A tryptophan, with a tyrosine next to it on the same strand, lay among the helices and loops that formed the binding site on a septum formation-related domain-containing protein from Actinomycetes. The binder was a 119-residue nanobody. All structures and effects reported here were computed predictions, not measurements.

Target sequence: MSDGETNESAVVPCSEPHGYEVYHEFELADGEFPGSEAIQEEVLDKCVPEFGTFVGLAYEESSLDLTWYEPTQESWDSGNDRLVQCLVLDPAGDVEGSLEGAAR

Starting nanobody: QVQLAETGGGLVQPGGARTLSCAASESTGPLVSMGWYRQAPGKPRELVAEISFLGKTNYGDSLKGRFTISRDNAANTVNLQMNNLAPEDTALYYCNAFLPDDGRLRHYWGQGTQVTVSS

A model of the two together, with the target as the first chain:
């Protein structure tokens, strides 16, 4: 288990206003730190399709957006951090409740 | 510690063109979007253009297709191509980075670069 400290977001209950929501997580393969470009390819492969499943509308069609948290070289080496967290958000502002099924 | 470095401002004649560029520091991490806002004296700051990491764009209503934003994700840089500039485009142009921070989404601002359109 990675500690994820450099990629951890603050935990906010969905019943309170929040800026983003983790909708998917995956681990990068063990080995050498892959670097930002390789992680971005994994995000395209894994976060973007799961956005469509979670939101109910494909990323390209949605008014919502995504970003992610990823390991740094330091957290990879010292913290054994392999975690990528896919984040969904509404660029218009904070939301209450989940964006699951928002279909917008 | 988001650091935004703006370039490209200056004096330009009406009908001219100018490109603004903004680079976010490498330590900024994954962004939601980057973009440009502007503020003329006595007016509120308004959106000019923004582009998300994966290429979604949003433009201010008053620009009518004269401005184009583009993004180089590898360099964490956005460029604003401004064409057919008019005196009403005179303003301080601010680079903006929009990113998750402590459970919220937050805007971070550059110091601004002045664009002055005068005959």
């Amino acid at each position: 288990m990675s500690d994820g400290e450099t990629n951890e977001s603050a935990v906010v209950p969905c019943s309170e206003p929040h800026g983003y929501e983790v909708y998917h997580e995956f681990e990068l393969a063990d080995g050498e730190f892959p670097g930002s470009e390789a992680i971005q390819e994994e995000v395209l492969d894994k976060c973007v399709p799961e956005f469509g499943t979670f939101v109910g509308l494909a990323y390209e069609e949605s008014s919502l957006d995504l970003t992610w948290y990823e390991p740094t070289q330091e957290s990879w080496d010292s913290g054994n951090d392999r975690l990528v967290q896919c984040l969904v958000l509404d660029p218009a502002g904070d939301v209450e409740g989940s964006l699951e099924g928002a279909a917008r | 510690q988001v650091q935004l470095a703006e370039t490209g401002g200056g004096l330009v004649q009406p009908g001219g063109a100018r490109t603004l560029s903004c680079a976010a520091s490498e330590s900024t991490g994954p962004l939601v979007s980057m973009g440009w806002y502007r503020q003329a004296p006595g007016k509120p700051r308004e959106l000019v253009a923004e582009i998300s990491f994966l290429g979604k764009t949003n433009y201010g209503d008053s620009l009518k297709g004269r401005f184009t934003i583009s993004r180089d994700n590898a360099a964490n840089t956005v460029n604003l191509q401004m064409n057919n500039l008019a005196p009403e485009d005179t303003a301080l142009y601010y680079c903006n980075a929009f990113l998750p921070d402590d459970g919220r989404l937050r805007h971070y601002w550059g110091q601004g670069t002045q664009v002055t359109v005068s005959s």

Residues were numbered sequentially along each chain, not by an antibody scheme. Each mutant was built on the best design so far, called the working design, and compared with it.

## Mutant 1

Ser52Glu in CDR2 was combined with Asp102Arg, Arg104Gly and Leu105Pro in CDR3. Ser52 and Asp102 had only grazed the target, Arg104 had formed a salt bridge with its Asp94, and Leu105 had rested on its Gly19 and Leu89. The predicted grip loosened. The pose shifted, and despite new hydrogen bonds, the lost salt bridge and the approach of Glu52 to the like-charged target Asp65 probably counted against it.

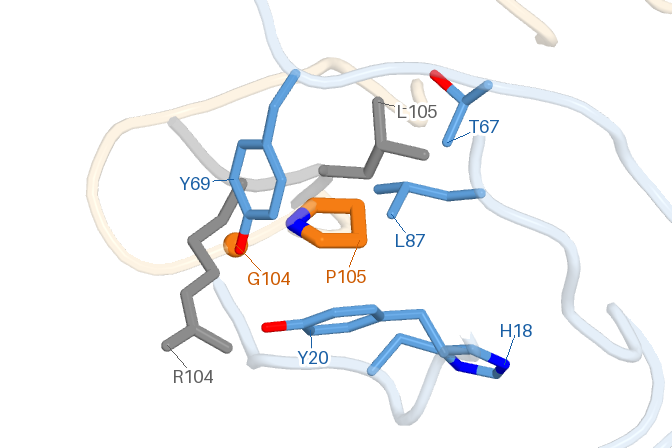
Leu105Pro and Arg104Gly near target His18, Tyr20 and Tyr69, with the old binder laid onto the new pose (old side chains gray, new orange, target blue). Only one of the repeated predictions is pictured each time, with dashes for its possible hydrogen bonds; the description keeps to bonds found in a majority of the models.

## Mutant 2

Pro30Ile in CDR1 accompanied Pro100Ile and Leu105Asn. On the target, Pro30 had touched Trp68 and Glu70; Pro100, Tyr20, Thr67, Tyr69 and Leu87; and Leu105, Gly19 and Leu89. This mutant was a better predicted binder and became the working design. Ile30 met target Thr67 and Tyr69, Ile100 met Tyr20, Thr67 and Leu89, and Asn105 hydrogen-bonded to the Gly19 backbone. Branched side chains may have suited the strand surface, although no replacement was isolated.

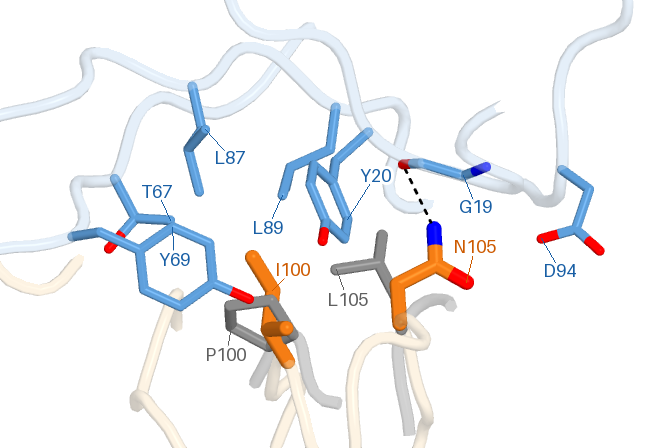
Pro100Ile and Leu105Asn beside target Gly19, Tyr20, Thr67 and Leu89.

## Mutant 3

CDR3 received Phe98Tyr, Ile100Ala and Arg104Tyr. Phe98 had contacted target Asp65 and Leu89 through Pro91, Ile100 had covered Tyr20, Thr67 and Leu89, and Arg104 had brushed Asp94. According to the model, binding was likely much diminished. Tyr98 gained hydrogen bonds to the target backbone, but Ala100 reached only Tyr20, suggesting a cost for uncovering the strands.

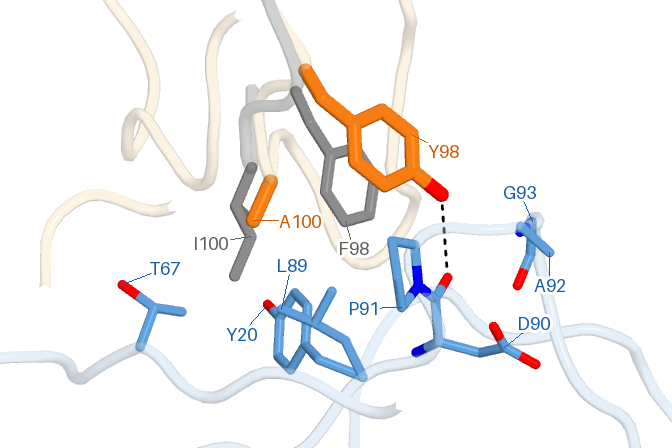
Phe98Tyr and Ile100Ala beside target Tyr20, Asp90, Pro91 and Gly93.

## Mutant 4

The replacements were Val32Leu, Leu54Ile, Asn58Thr and His107Tyr. Val32 had touched target Asp65, Thr67 and Leu89, and Leu54 in CDR2 had sat among Gln40, Leu44, Tyr59 and Trp68. Asn58 had grazed target Ser62, and His107 had hydrogen-bonded to the Pro91 backbone. Affinity was expected to fall sharply. No reliable pose emerged, so contacts could not explain the loss.

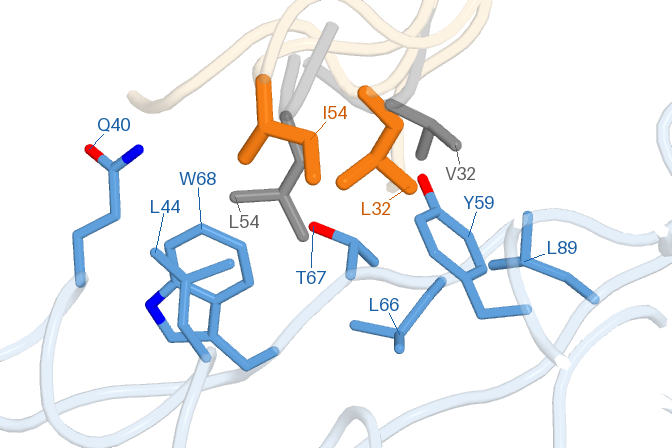
Leu54Ile and Val32Leu laid onto the earlier pose, near target Leu44, Tyr59, Thr67 and Trp68.

## Mutant 5

This mutant carried Ile30Leu, Leu54Phe, Lys56Pro and Asn105Tyr. Ile30 had lain on target Thr67 and Tyr69, and Leu54 in the pocket by Trp68. Lys56 had hydrogen-bonded to the target backbone at Tyr59, Ser62 and Leu64, and Asn105 at Gly19. Predicted binding was severely impaired. The binder could not be placed confidently, though proline's inability to replace the lysine's hydrogen bonds was one possible cause.

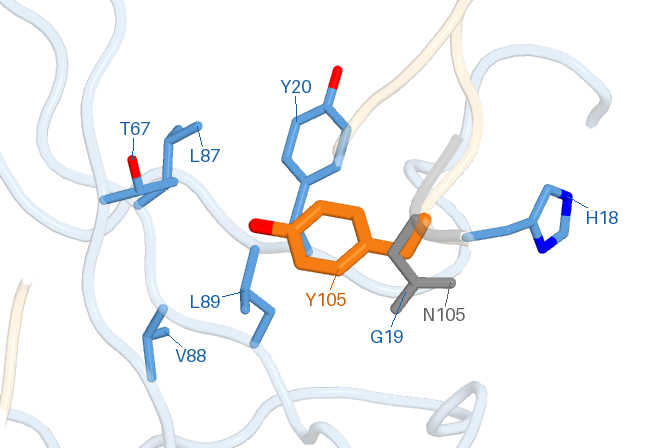
Asn105Tyr laid onto the earlier pose, near target Gly19, Tyr20 and Leu89.

## Mutant 6

The binder was altered by Ser33Glu, Ser52Gly, Ile100Met and Asn105Trp. Ser33 had skirted target Asp65, Ile100 had covered Tyr20 and the strands, and Ser52 and Asn105 had hydrogen-bonded to Tyr59 and Gly19, respectively. The modelled grip weakened greatly. With the pose uncertain, repulsion between Glu33 and target Asp65 remained a conjecture.

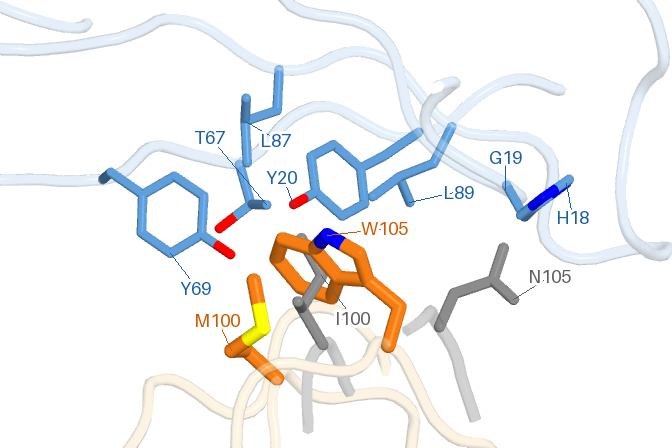
Asn105Trp and Ile100Met laid onto the earlier pose, near target Gly19, Tyr20 and Leu89.

## Mutant 7

Gly103Asp changed a CDR3 residue that had lightly touched target Tyr20 and Tyr69. The mutant was predicted to bind about as well as the working design and was not kept. Asp103 hydrogen-bonded to both tyrosines, perhaps only repaying the cost of removing water from its carboxylate.

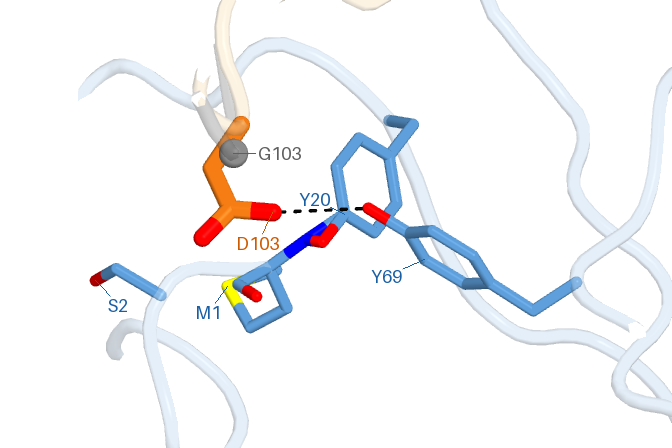
Gly103Asp beside target Tyr20 and Tyr69.

## Mutant 8

Gly103Asp reappeared with Asn58Lys, Phe98Leu and Asp102Gly. Phe98 had contacted target Asp65 and Leu89 through Pro91, while the other three had made little or no contact. The model indicated that binding was likely enhanced, and all four were carried forward. Leu98 retained target Leu89 and Pro91, and Asp103 formed a backbone-to-backbone hydrogen bond with Gly19. Binder Arg104 and Asn105 also gained contacts, suggesting a better-seated CDR3.

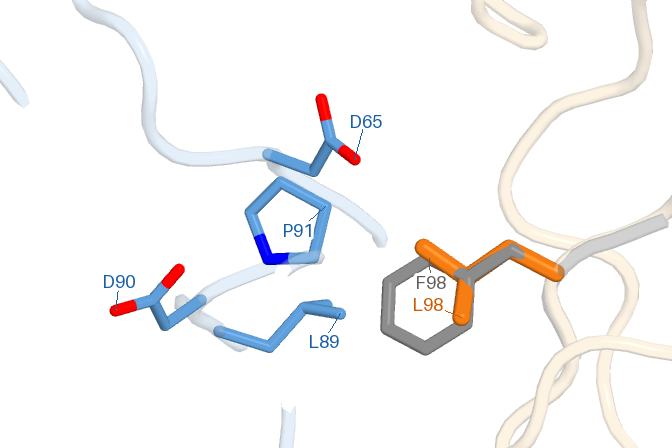
Phe98Leu beside target Asp65, Leu89 and Pro91.

## Mutant 9

Phe53Val replaced a CDR2 ring that had leaned on target Trp68. It was expected to raise affinity and entered the working design. Val53 kept that contact, while binder Leu31, Leu54 and Ile100 gained contacts with target Thr67, Leu66 and Leu89, respectively. The smaller side chain probably let the loops settle closer.

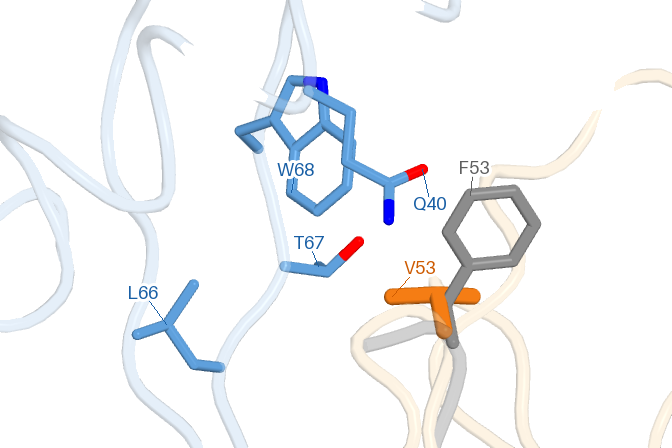
Phe53Val beside target Gln40, Leu66, Thr67 and Trp68.

## Mutant 10

Leu54Ile, Lys56Asn, Leu98Thr and Ile100Thr were introduced together. Leu54 had filled the target pocket, Lys56 had bonded to the nearby backbone, Leu98 had touched Pro91, and Ile100 had spanned Tyr20, Thr67, Leu87 and Leu89. Computed binding was badly impaired. Ile54 reached less of the pocket, Asn56 lost the hydrogen bonds, Thr98 made no lasting contact, and Thr100 kept only target Tyr20. Any of these losses could have contributed.

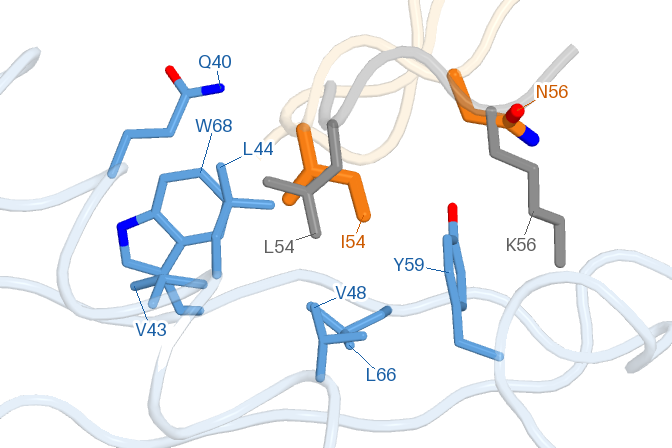
Leu54Ile and Lys56Asn beside target Leu44, Tyr59 and Trp68.

## Mutant 11

The replacements were Val53Leu, Leu54Tyr, Lys56Val and Gly102Ile. The original residues had, in turn, touched target Trp68, filled the pocket, bonded to the backbone around Ser62, and grazed Tyr20 and Tyr69. The predicted grip slackened greatly. Tyr54 still reached most of the pocket, but Val56 lacked the lysine's hydrogen bonds, and binder Ser52 lost its bond to target Tyr59. That missing polar network was a plausible cause.

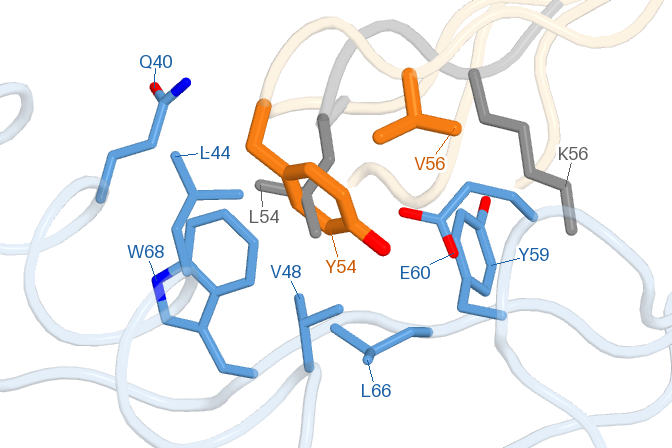
Leu54Tyr and Lys56Val beside target Leu44, Val48, Tyr59 and Trp68.

## Mutant 12

Arg106Val changed a CDR3 residue with no persistent target contact. The mutant roughly matched the working design as a predicted binder and was not adopted. Val106 likewise stayed clear of the target, which probably explained the tolerance.

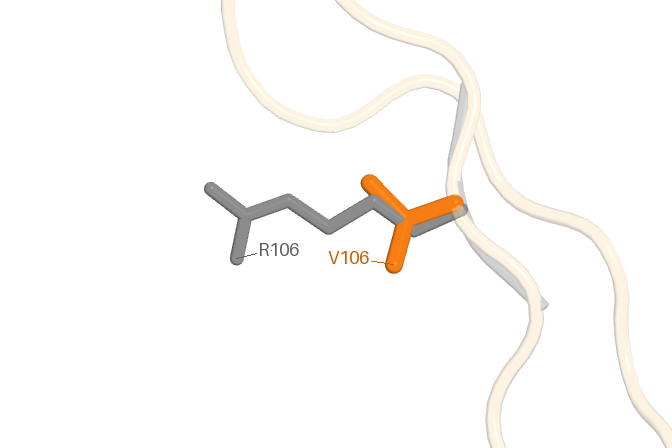
Arg106Val, with no target residue close enough to draw.

## Mutant 13

Leu31Arg, Leu54Tyr, Asp103Gly and Asn105Lys were combined. The Leu31 backbone had bonded to target Thr67, Leu54 had filled the pocket, and Asp103 and Asn105 had both bonded to Gly19. By the model's account, binding likely dropped steeply. Arg31 kept the backbone bond, but Tyr54 lost target Gln40, Val43, Leu66 and Trp68, and CDR3 lost its bonds to Gly19 and Asp94. A new salt bridge from Lys56 to target Asp65 apparently could not compensate.

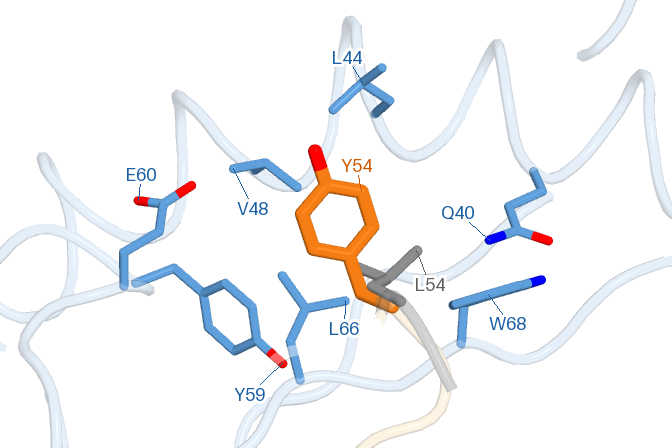
Leu54Tyr beside target Leu44, Val48, Tyr59 and Trp68.

## Mutant 14

This mutant carried Ser52Tyr, Ile100Glu and His107Met. Ser52 and His107 had hydrogen-bonded to target Tyr59 and Pro91, respectively, and Ile100 had covered the patch around Leu87 and Leu89. Much lower affinity was expected. No dependable pose was obtained, although a charge facing that largely nonpolar patch would plausibly be costly.

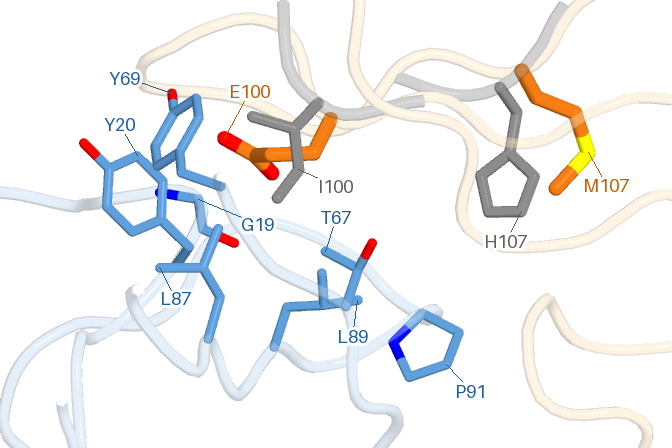
Ile100Glu and His107Met with target Tyr20, Leu87, Leu89 and Pro91.

## Mutant 15

Leu31Phe altered a CDR1 residue whose backbone had hydrogen-bonded to target Thr67. Predicted binding was essentially unchanged, and leucine was retained. Phe31 made the same bond, presumably because it did not depend on the side chain.

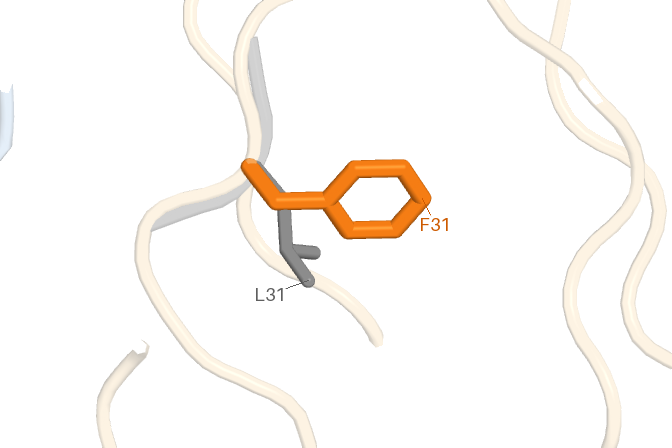
Leu31Phe, with no target residue near enough to show.

## Mutant 16

Leu99Tyr changed a CDR3 residue that had not consistently touched the target. The modelled grip stayed about as it was, and the replacement was not kept. Tyr99 also found no partner, suggesting that this side chain lay outside the interface.

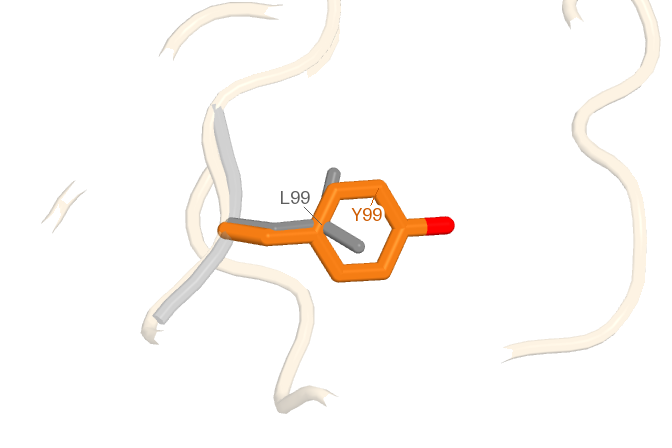
Leu99Tyr, with no target residue within drawing range.

## Mutant 17

Leu54Arg accompanied Ile100Pro, Gly102Ala and Asp103Trp. Leu54 and Ile100 had occupied the target's pocket and strand patch, Gly102 had brushed its Tyr20 and Tyr69, and Asp103 had met its Val12 and Gly19. This was a far worse predicted binder than the working design. The pose shifted, Arg54 reached only target Tyr59 and Leu66, and binder Ile30 and Leu31 lost target Thr67. A charge in the hydrophobic pocket may have contributed.

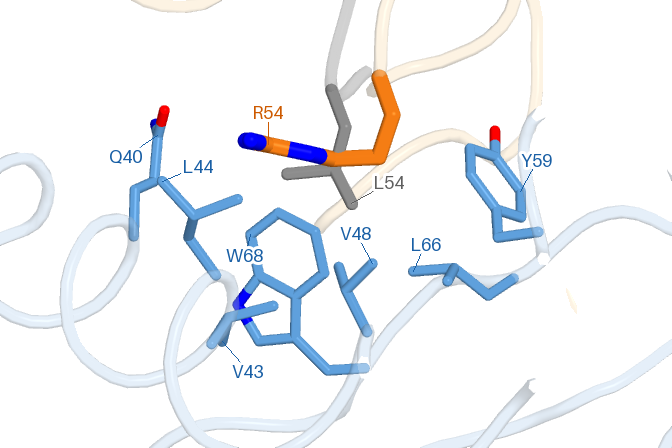
Leu54Arg beside target Leu44, Tyr59, Leu66 and Trp68.

## Mutant 18

The replacements were Ile30Leu, Val32His, Asp103Trp and Asn105Ser. Ile30 and Val32 had shared target Thr67, Asp103 had met Val12 and Gly19, and Asn105 had bridged the Gly19 and Asp90 backbones. The model suggested greatly diminished binding. His32 and Ser105 gained hydrogen bonds to target Asp65 and Asp94, respectively, but the bridge disappeared and binder Leu30 and Leu31 no longer engaged Thr67. Those losses possibly outweighed the gains.

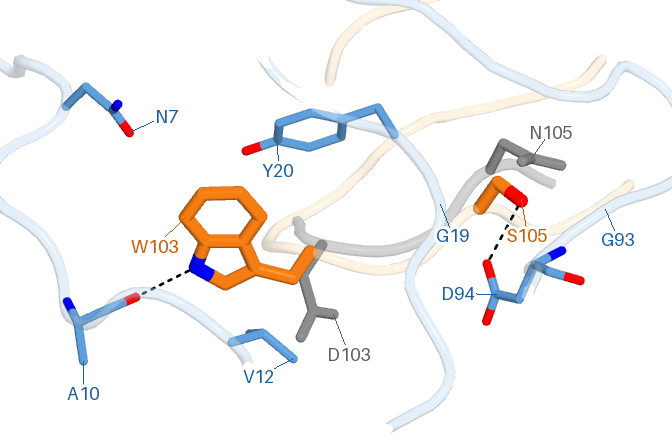
Asp103Trp and Asn105Ser beside target Val12, Gly19, Tyr20 and Asp94.

## Final design and site preferences

Mutant 9 was the best design overall, predicted to bind far better than the starting nanobody. It carried Pro30Ile, Phe53Val, Asn58Lys, Phe98Leu, Pro100Ile, Asp102Gly, Gly103Asp and Leu105Asn, and its interface was modelled with confidence.

Final sequence: QVQLAETGGGLVQPGGARTLSCAASESTGILVSMGWYRQAPGKPRELVAEISVLGKTKYGDSLKGRFTISRDNAANTVNLQMNNLAPEDTALYYCNALLIDGDRNRHYWGQGTQVTVSS

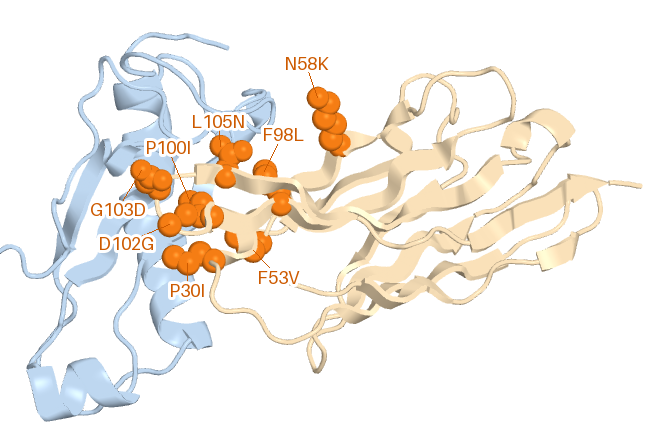
The final complex, with the target pale blue, the binder pale orange and side chains that differ from the start as orange spheres.

The predictions favored compact aliphatic side chains across this site. Binder Leu54 filled the target pocket formed by Gln40, Val43, Leu44, Tyr59, Leu66 and Trp68. Beside it, valine at position 53 outperformed phenylalanine, the only gain traced to a single replacement. Binder Ile30, Val32 and Ile100 covered the strands around target Thr67 and Leu89, while Leu98 rested on Pro91.

The favored polar contacts were mostly with the target's backbone, which binder Lys56 engaged at Tyr59, Ser62 and Leu64, Asp103 at Gly19, Asn105 at Gly19 and Asp90, and His107 at Pro91. Binder Ser52 added a hydrogen bond to target Tyr59, and Arg104 a salt bridge with Asp94. Binder positions 31, 99 and 106 each tolerated the replacement tried.

The predictions disfavored mutants that replaced Leu54 or Lys56, exchanged Ile100 for a smaller, polar or unbranched residue, gave up Asn105, or added an acid near target Asp65. Because those changes always came in groups, their individual costs remained inferences.